Designing a nanobody against a Bacillaceae IDEAL domain-containing protein

The site on this IDEAL domain-containing protein posed a mixed chemical problem. Its largely helical surface set hydrophobic side chains among amides and acids, so a binder had to cover greasy patches while replacing the hydrogen bonds that polar groups made with water.

Target sequence: MMINLYAQWCVNHEIDAVKLYKQAYPSQQDNELLVSIIDDTEKNSLQVNTDTLLQVLQLFGNDDLAFEVSQAALKQK

Starting nanobody: QVQLVEYGGGSVQAGGYLRLSCVASGSISSFDVMGWYRQAPGKERELVASITSSGLTRYADSVKGRFTISRDNAKNTVYLQMNSLKPEDTAVYYCAAAEEGSPLDGYWGQGTQVTVSS

Structure prediction before any mutation:
């Protein structure tokens, strides 16, 4: 659920989800599940509010990813 | 369109404090996230702090416990209270905001200089 919401948010905003995930967790191995979810994700098939995603990431203890999401959202344009 | 203007920069000695303000020309209630970046000479801009429309705050590790971000929707203003300032905090501080869209719509201020001398 959390990783699906994260992938959908990234796809909707044309943000490289794999690169951003690697920035948050640079010592982790490549996430094959994330890659497959991105491949199956259709842009805007689900609207994911940025505040909602950040709340979900914090709830599941993904503070490093939440920081990277916040940074990516604010760097737009 | 919405414009963001930063106020409150200046020069202080180490251990001092400053409060930055970011005033928007329109309502800030429509922004999903607002925040502060900083850019030191020769370095890339880095996120310092962010606050969401629901009030969820996040901080860079380097400023946790020293900086506080807050917002006042009635004044269309976001604040950054900077305490226990260090020379390493010397940078141009930029206000930023993101409005929900596809892709997100982003806004930046022109920046305000903060200088912390030892």
């Amino acid at each position: 659920m959390m990783i699906n919401l994260y992938a959908q948010w990234c796809v909707n905003h044309e943000i490289d989800a794999v690169k951003l995930y690697k920035q948050a967790y640079p010592s982790q191995q490549d996430n094959e599940l994330l890659v497959s979810i991105i491949d199956d994700t259709e842009k805007n098939s689900l609207q994911v509010n940025t505040d909602t995603l950040l709340q979900v990431l914090q709830l599941f203890g993904n503070d490093d990813l939440a920081f990277e999401v916040s940074q990516a959202a604010l760097k737009q344009k | 369109q919405v414009q963001l203007v930063e106020y409150g920069g200046g020069s202080v000695q180490a251990g001092g404090y400053l409060r930055l303000s970011c005033v928007a020309s329109g309502s800030i209630s429509s922004f999903d996230v607002m925040g502060w970046y900083r850019q030191a000479p020769g370095k890339e801009r880095e996120l310092v702090a962010s606050i969401t429309s629901s009030g969820l705050t996040r901080y860079a590790d380097s400023v946790k416990g020293r900086f506080t971000i807050s917002r006042d929707n009635a004044k269309n203003t976001v604040y950054l209270q900077m305490n226990s300032l260090k020379p390493e905090d010397t940078a141009v501080y930029y206000c930023a905001a993101a409005e929900e869209g596809s892709p997100l719509d982003g806004y930046w201020g022109q920046g305000t200089q903060v200088t912390v001398s030892s």

All structures and binding effects were computed, not measured. Numbering is sequential along each chain and follows no antibody scheme.

At the start, the binder's CDR1 loop met target Asn49 and Thr50, CDR2 lay along target Asp51 to Ala66, and CDR3 reached target His13 and Ala73. Binder framework residues covered target Phe67, Gln71 and Leu74.

1. In the candidate with L56F, S102R and L104F, predicted recognition of the target was far poorer than at the start. Binder Leu56 in CDR2 had rested against target Leu54, Gln55 and Gln58, and binder Ser102 and Leu104 in CDR3 had bonded to target Asn12 and His13, respectively. No reliable complex emerged, and no single mutation could be blamed.

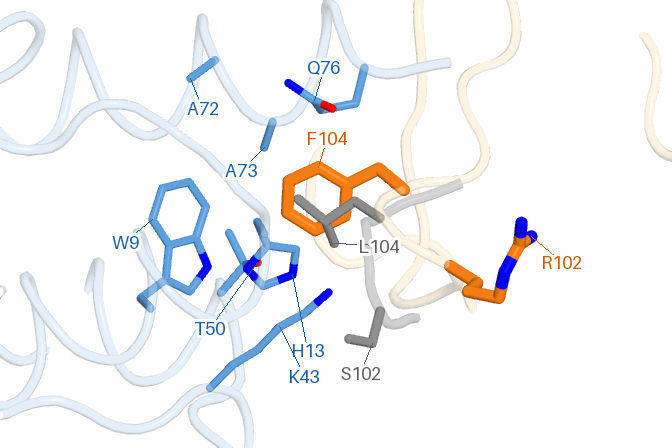
L104F and S102R near target Trp9, His13 and Ala73, with old side chains gray, new ones orange and target residues blue. These views use one predicted model apiece and draw its polar contacts as dashes; only those that persist from model to model count as bonds in the text.

2. S102G in CDR3 was predicted to disfavor binding. Serine had hydrogen-bonded to target Asn44 and the Asn12 backbone, whereas glycine only grazed target His13. Bonds from binder Asp32 to target Asn49 and from binder Glu100 to target Thr50 also disappeared, so the cost may have arisen elsewhere in the interface.

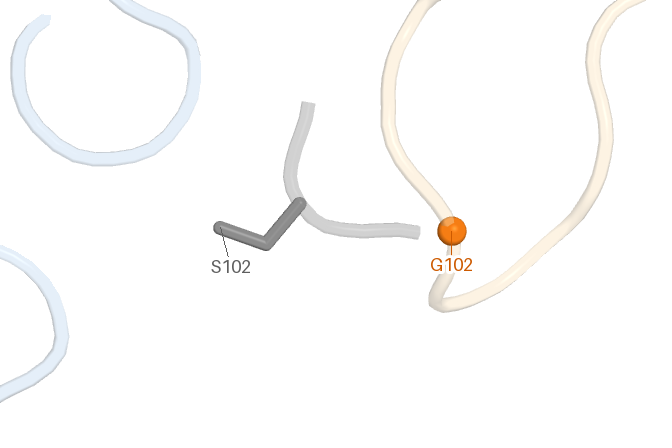
S102G, with the old binder laid onto the new pose and no target residue close enough to draw.

3. Set against the starting design, the candidate with G35R, R58L and D105E was expected to bind much more weakly. It removed binder Arg58's salt bridge to target Asp63, lengthened the CDR3 acid paired with target Lys77, and put a large CDR1 side chain near target Leu74. Without a dependable model, the cause stayed open.

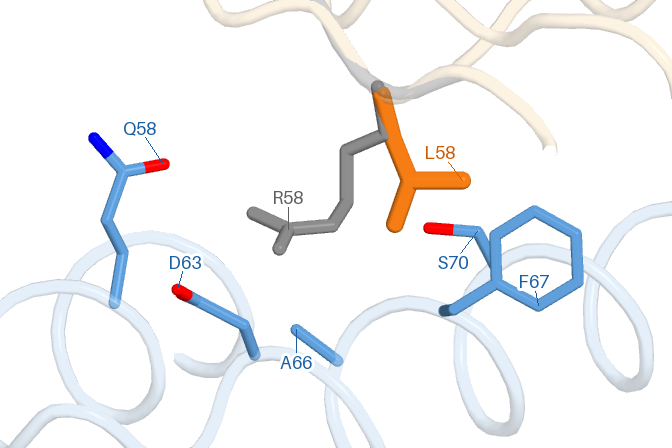
R58L, laid onto the earlier design's pose, near target Gln58, Asp63 and Phe67.

4. Adding E100S was predicted to make binding weaker. The CDR3 glutamate had hydrogen-bonded to target His13 and to both the side chain and backbone of target Thr50. Serine only brushed target Asn49, probably because a short, neutral hydroxyl could not replace a carboxylate's two acceptor oxygens.

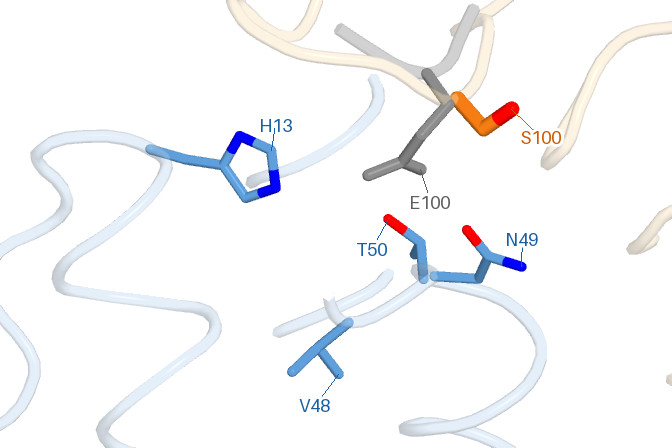
E100S beside target His13, Asn49 and Thr50.

5. Here L104F lowered predicted binding. Leucine in CDR3 had nestled against target His13, Ala73 and Gln76, with its backbone bonded to His13. Phenylalanine reached target Trp9 but gave up that bond and the Gln76 contact. Hydrogen bonds to target Asn49, Asp51 and Gln71 were lost elsewhere, suggesting that the ring shifted the binder.

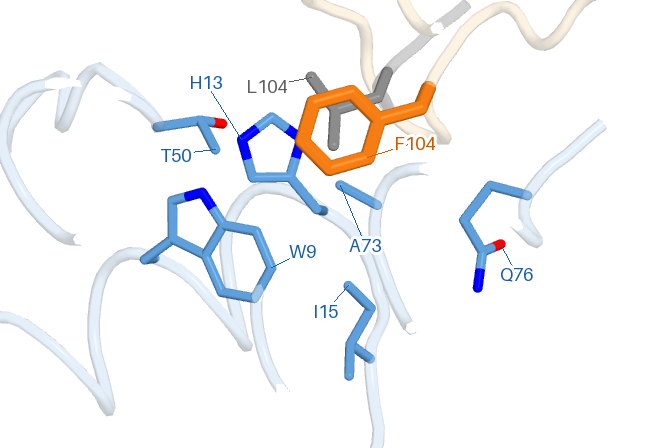
L104F among target Trp9, His13, Ala73 and Gln76.

6. Against the target, the D32H candidate was predicted to perform far worse than the starting design. Binder Asp32 in CDR1 had hydrogen-bonded to target Asn49 and the Thr50 backbone. A bulkier imidazole plausibly could not stand in for the acid, although the modelled complex was too uncertain to show this.

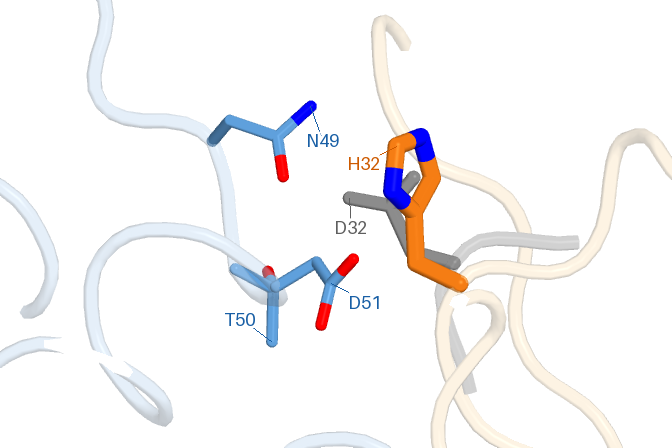
D32H beside target Asn49, Thr50 and Asp51.

7. In the S102K candidate, predicted recognition of the target was better. Lysine gave up serine's hydrogen bonds and only skimmed target Asn44 and Gln47, so its own contacts did not explain the gain. CDR3 may have settled differently, since binder Leu104 now met target Trp9, binder Gly106 bonded to the target Gln76 backbone, and binder Trp108 met target Lys75. S102K was carried forward.

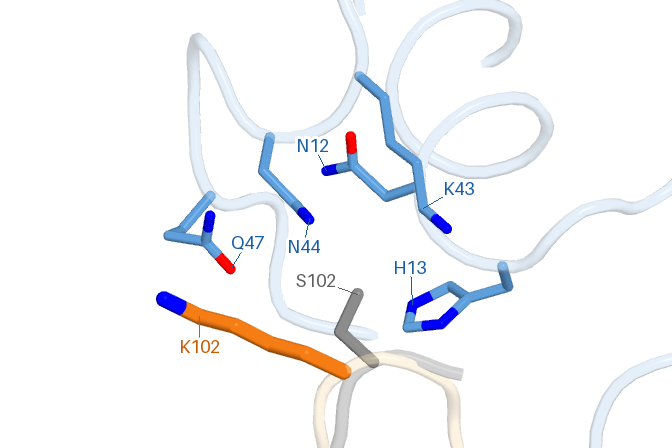
S102K near target Asn12, Asn44 and Gln47.

8. R58F in CDR2 had a roughly neutral influence on predicted binding. Arginine's hydrogen bond to target Gln58 gave way to aromatic packing against target Leu54, Gln58, Ala66 and Phe67, while binder Leu56 lost touch with target Leu54. Gains and losses apparently balanced, and the mutation was not kept.

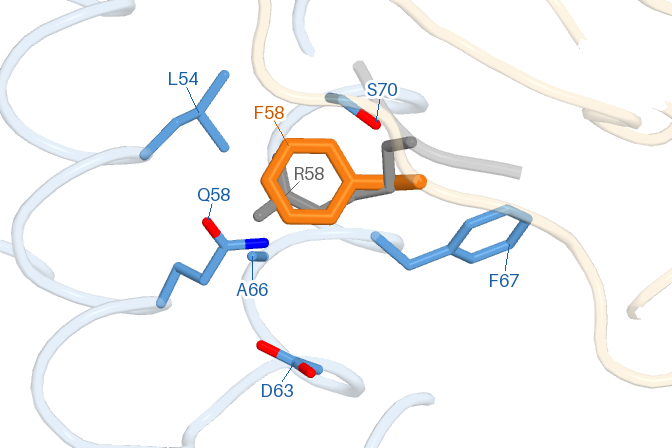
R58F among target Leu54, Gln58, Ala66 and Phe67.

9. Compared with the best design so far, the candidate with T52Y, S54H and R58F was expected to bind much more weakly. Binder Thr52 and Ser54 in CDR2 had both hydrogen-bonded to target Asp51. No trustworthy structure resulted, but since R58F alone had been neutral, suspicion fell on the rings replacing those small hydroxyl side chains.

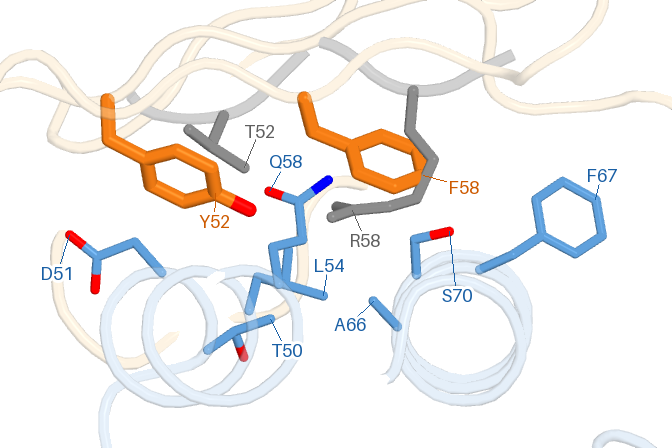
R58F and T52Y near target Asp51, Leu54 and Phe67.

10. Adding G106Q was predicted to make binding tighter. Glycine in CDR3 had offered only backbone bonds, to target Gln76 and Lys77. Glutamine bonded to the target Ala73 backbone and lay along target Leu74, Lys75 and Gln76, while binder Trp108 gained a bond to the target Leu74 backbone. An amide probably suited this helix end, where carbonyls often lack partners. G106Q was kept alongside S102K.

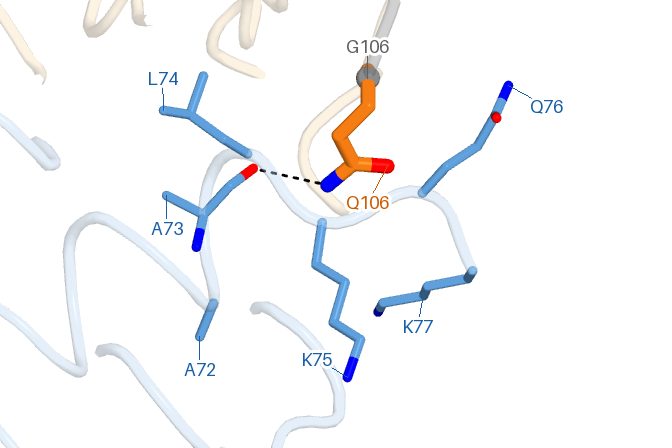
G106Q beside target Ala73, Leu74, Lys75 and Gln76.

11. Here L56I, Y59A and L104G together lowered predicted binding sharply. Glycine removed the binder leucine that had covered target Trp9, His13 and Ala73. In CDR2, isoleucine altered the branching beside target Gln55, and alanine removed a ring that had scarcely met target Phe67. The binder could not be placed reliably, so lost packing remained only a plausible cause.

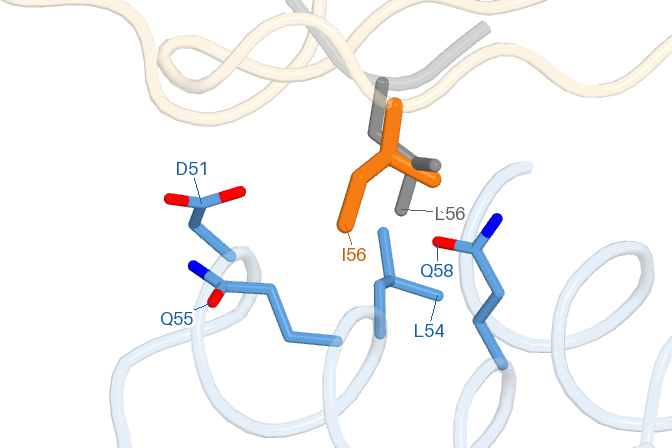
L56I near target Leu54, Gln55 and Gln58.

12. Against the target, the S54H candidate was predicted to perform far worse than the best design so far. Histidine kept a hydrogen bond to target Asp51 and added one to target Gln55, but serine's backbone bond to Asp51 vanished, as did binder Asp32's bond to target Asn49. The ring may have disturbed a closely fitted polar network despite its added contacts.

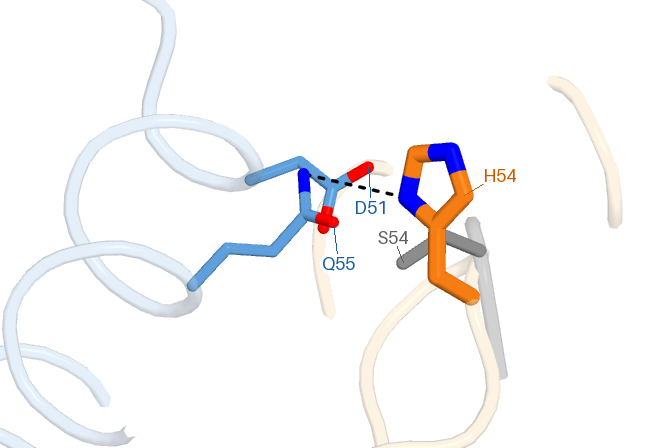
S54H beside target Asp51 and Gln55.

13. In the E100T candidate, predicted recognition of the target was far poorer. Threonine lost glutamate's bonds to target Thr50 and hardly reached target Asn49, while binder Leu104 came away from target Trp9. As with serine, a hydroxyl seemed a poor substitute for the acid.

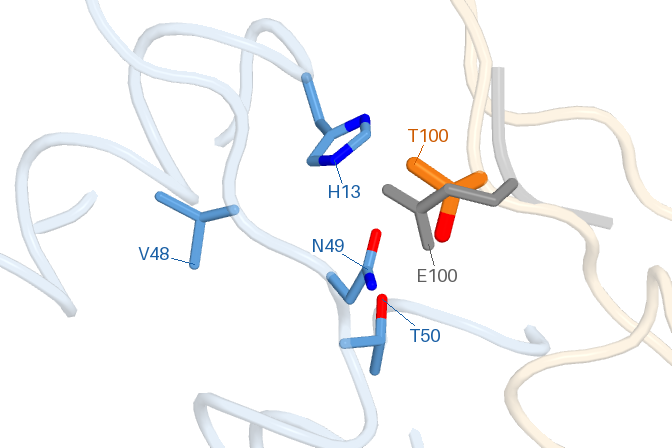
E100T near target His13, Asn49 and Thr50.

14. R58F, E100D and K102G together were predicted to favor binding. Binder Phe58 traded arginine's salt bridge with target Asp63 for broad packing, including target Leu54 and Phe67. Binder Asp100 kept the bonds to target Thr50 and also packed against it, while binder Gly102, like lysine, made little contact. R58F alone had been neutral and glycine had earlier done worse than serine, so context may have mattered. All three were carried forward, with none individually credited.

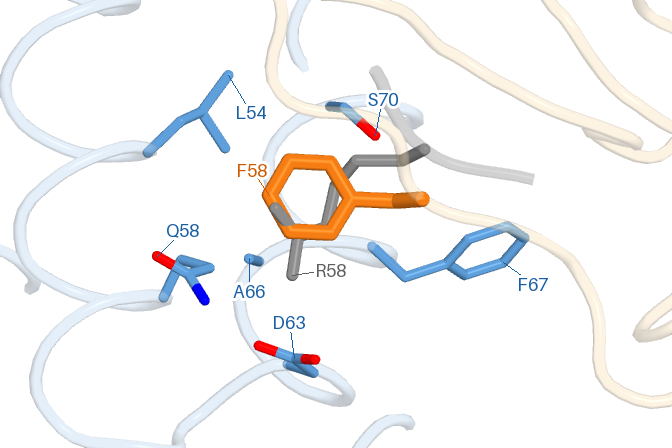
R58F among target Leu54, Gln58, Asp63 and Phe67.

15. Relative to the best design so far, the G35S candidate was expected to bind much more weakly. Binder Gly35 in CDR1 had lain just within reach of target Leu74. Serine, like the earlier combination containing arginine here, yielded no credible complex, suggesting little room for a side chain.

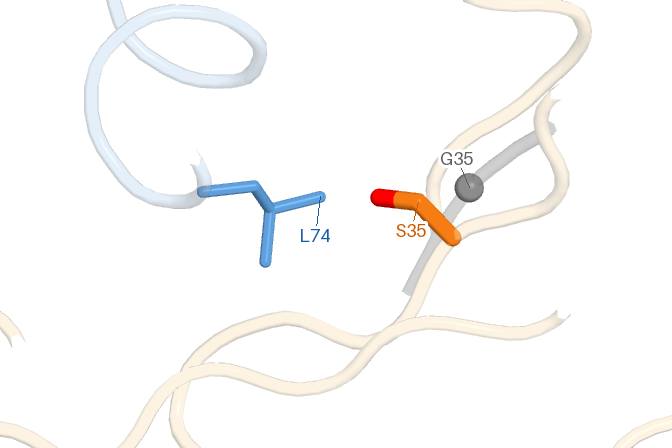
G35S beside target Leu74.

16. Adding S53A, A98M and D100L was predicted to make binding far weaker. Binder Ala53 in CDR2 lost serine's bond to target Asp51. In CDR3, Leu100 lost the bonds to target Thr50, and Met98 leaned on target Thr50 and Ala73 instead of Leu74. Removing these polar partners was a likely, though unisolated, cause.

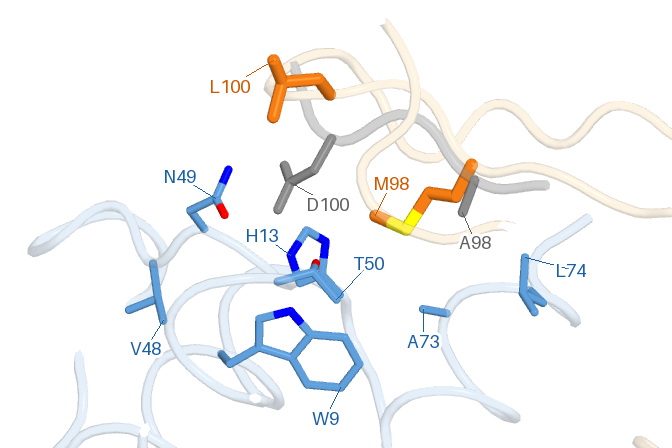
D100L and A98M near target Thr50, Ala73 and Leu74.

17. Here F58L, D100E and Q106R lowered predicted binding greatly. Binder Leu58 retained only target Leu54 and Ala66 from the ring's wider footprint. Binder Glu100 still bonded to target Thr50, and binder Arg106 bonded to the target Ala73 and Lys75 backbones. Reduced packing may have contributed, but the contacts did not readily explain so large a drop.

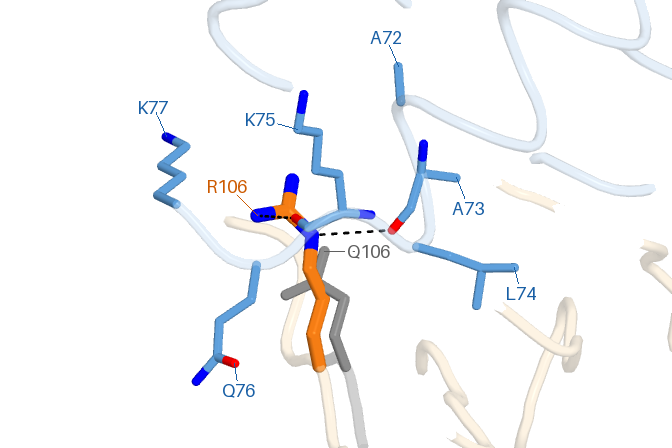
Q106R beside target Ala73, Leu74 and Lys75.

18. Against the target, the D100L candidate was predicted to perform far worse than the best design so far. Leucine found packing against target Trp9, His13 and Ala73 but abandoned aspartate's hydrogen bonds to target Thr50. Hydrophobic contact apparently could not repay that loss.

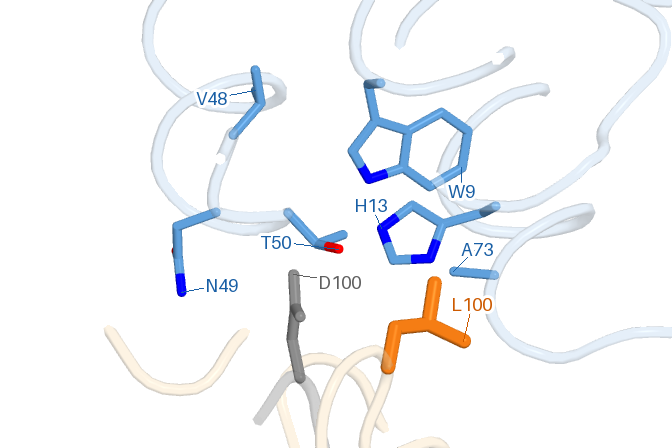
D100L among target Trp9, His13, Thr50 and Ala73.

The best design overall was candidate 14, predicted to bind far better than the start. Its net mutations were R58F, E100D, S102G and G106Q, and its interface was modelled with confidence.

Final nanobody: QVQLVEYGGGSVQAGGYLRLSCVASGSISSFDVMGWYRQAPGKERELVASITSSGLTFYADSVKGRFTISRDNAKNTVYLQMNSLKPEDTAVYYCAAAEDGGPLDQYWGQGTQVTVSS

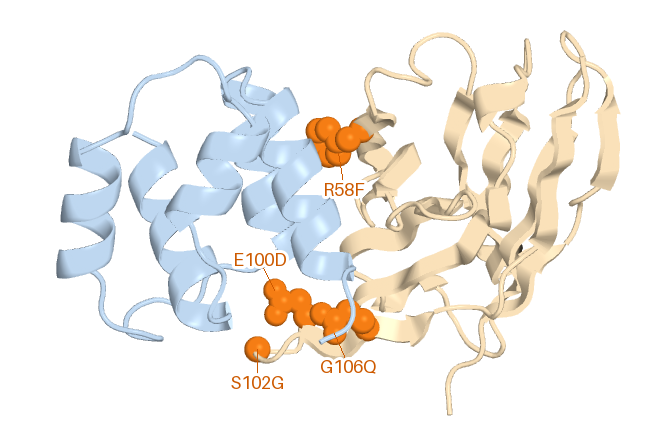
The whole final complex, with the target pale blue, the binder pale orange and side chains that differ from the start as orange spheres.

The predictions favored a binder with compact polar anchors: a carboxylate at position 100 for target Thr50, Asp32 for target Asn49, and small hydroxyl side chains at 53 and 54 for target Asp51. They also favored binder Gln106 at the target's helix end and binder Leu104 against target His13 and Ala73. Binder position 58 accepted arginine or phenylalanine, while the preference at 102 seemed to depend on context. Binder Tyr37 and Leu47, never varied, covered the target helix around Gln71.

The predictions argued against hydroxyl or hydrophobic replacements at binder position 100, rings at 32, 54 or 104, and even a small side chain at 35. Extra packing was generally not enough when it came at the expense of the hydrogen bonds to target Asn49, Thr50 and Asp51.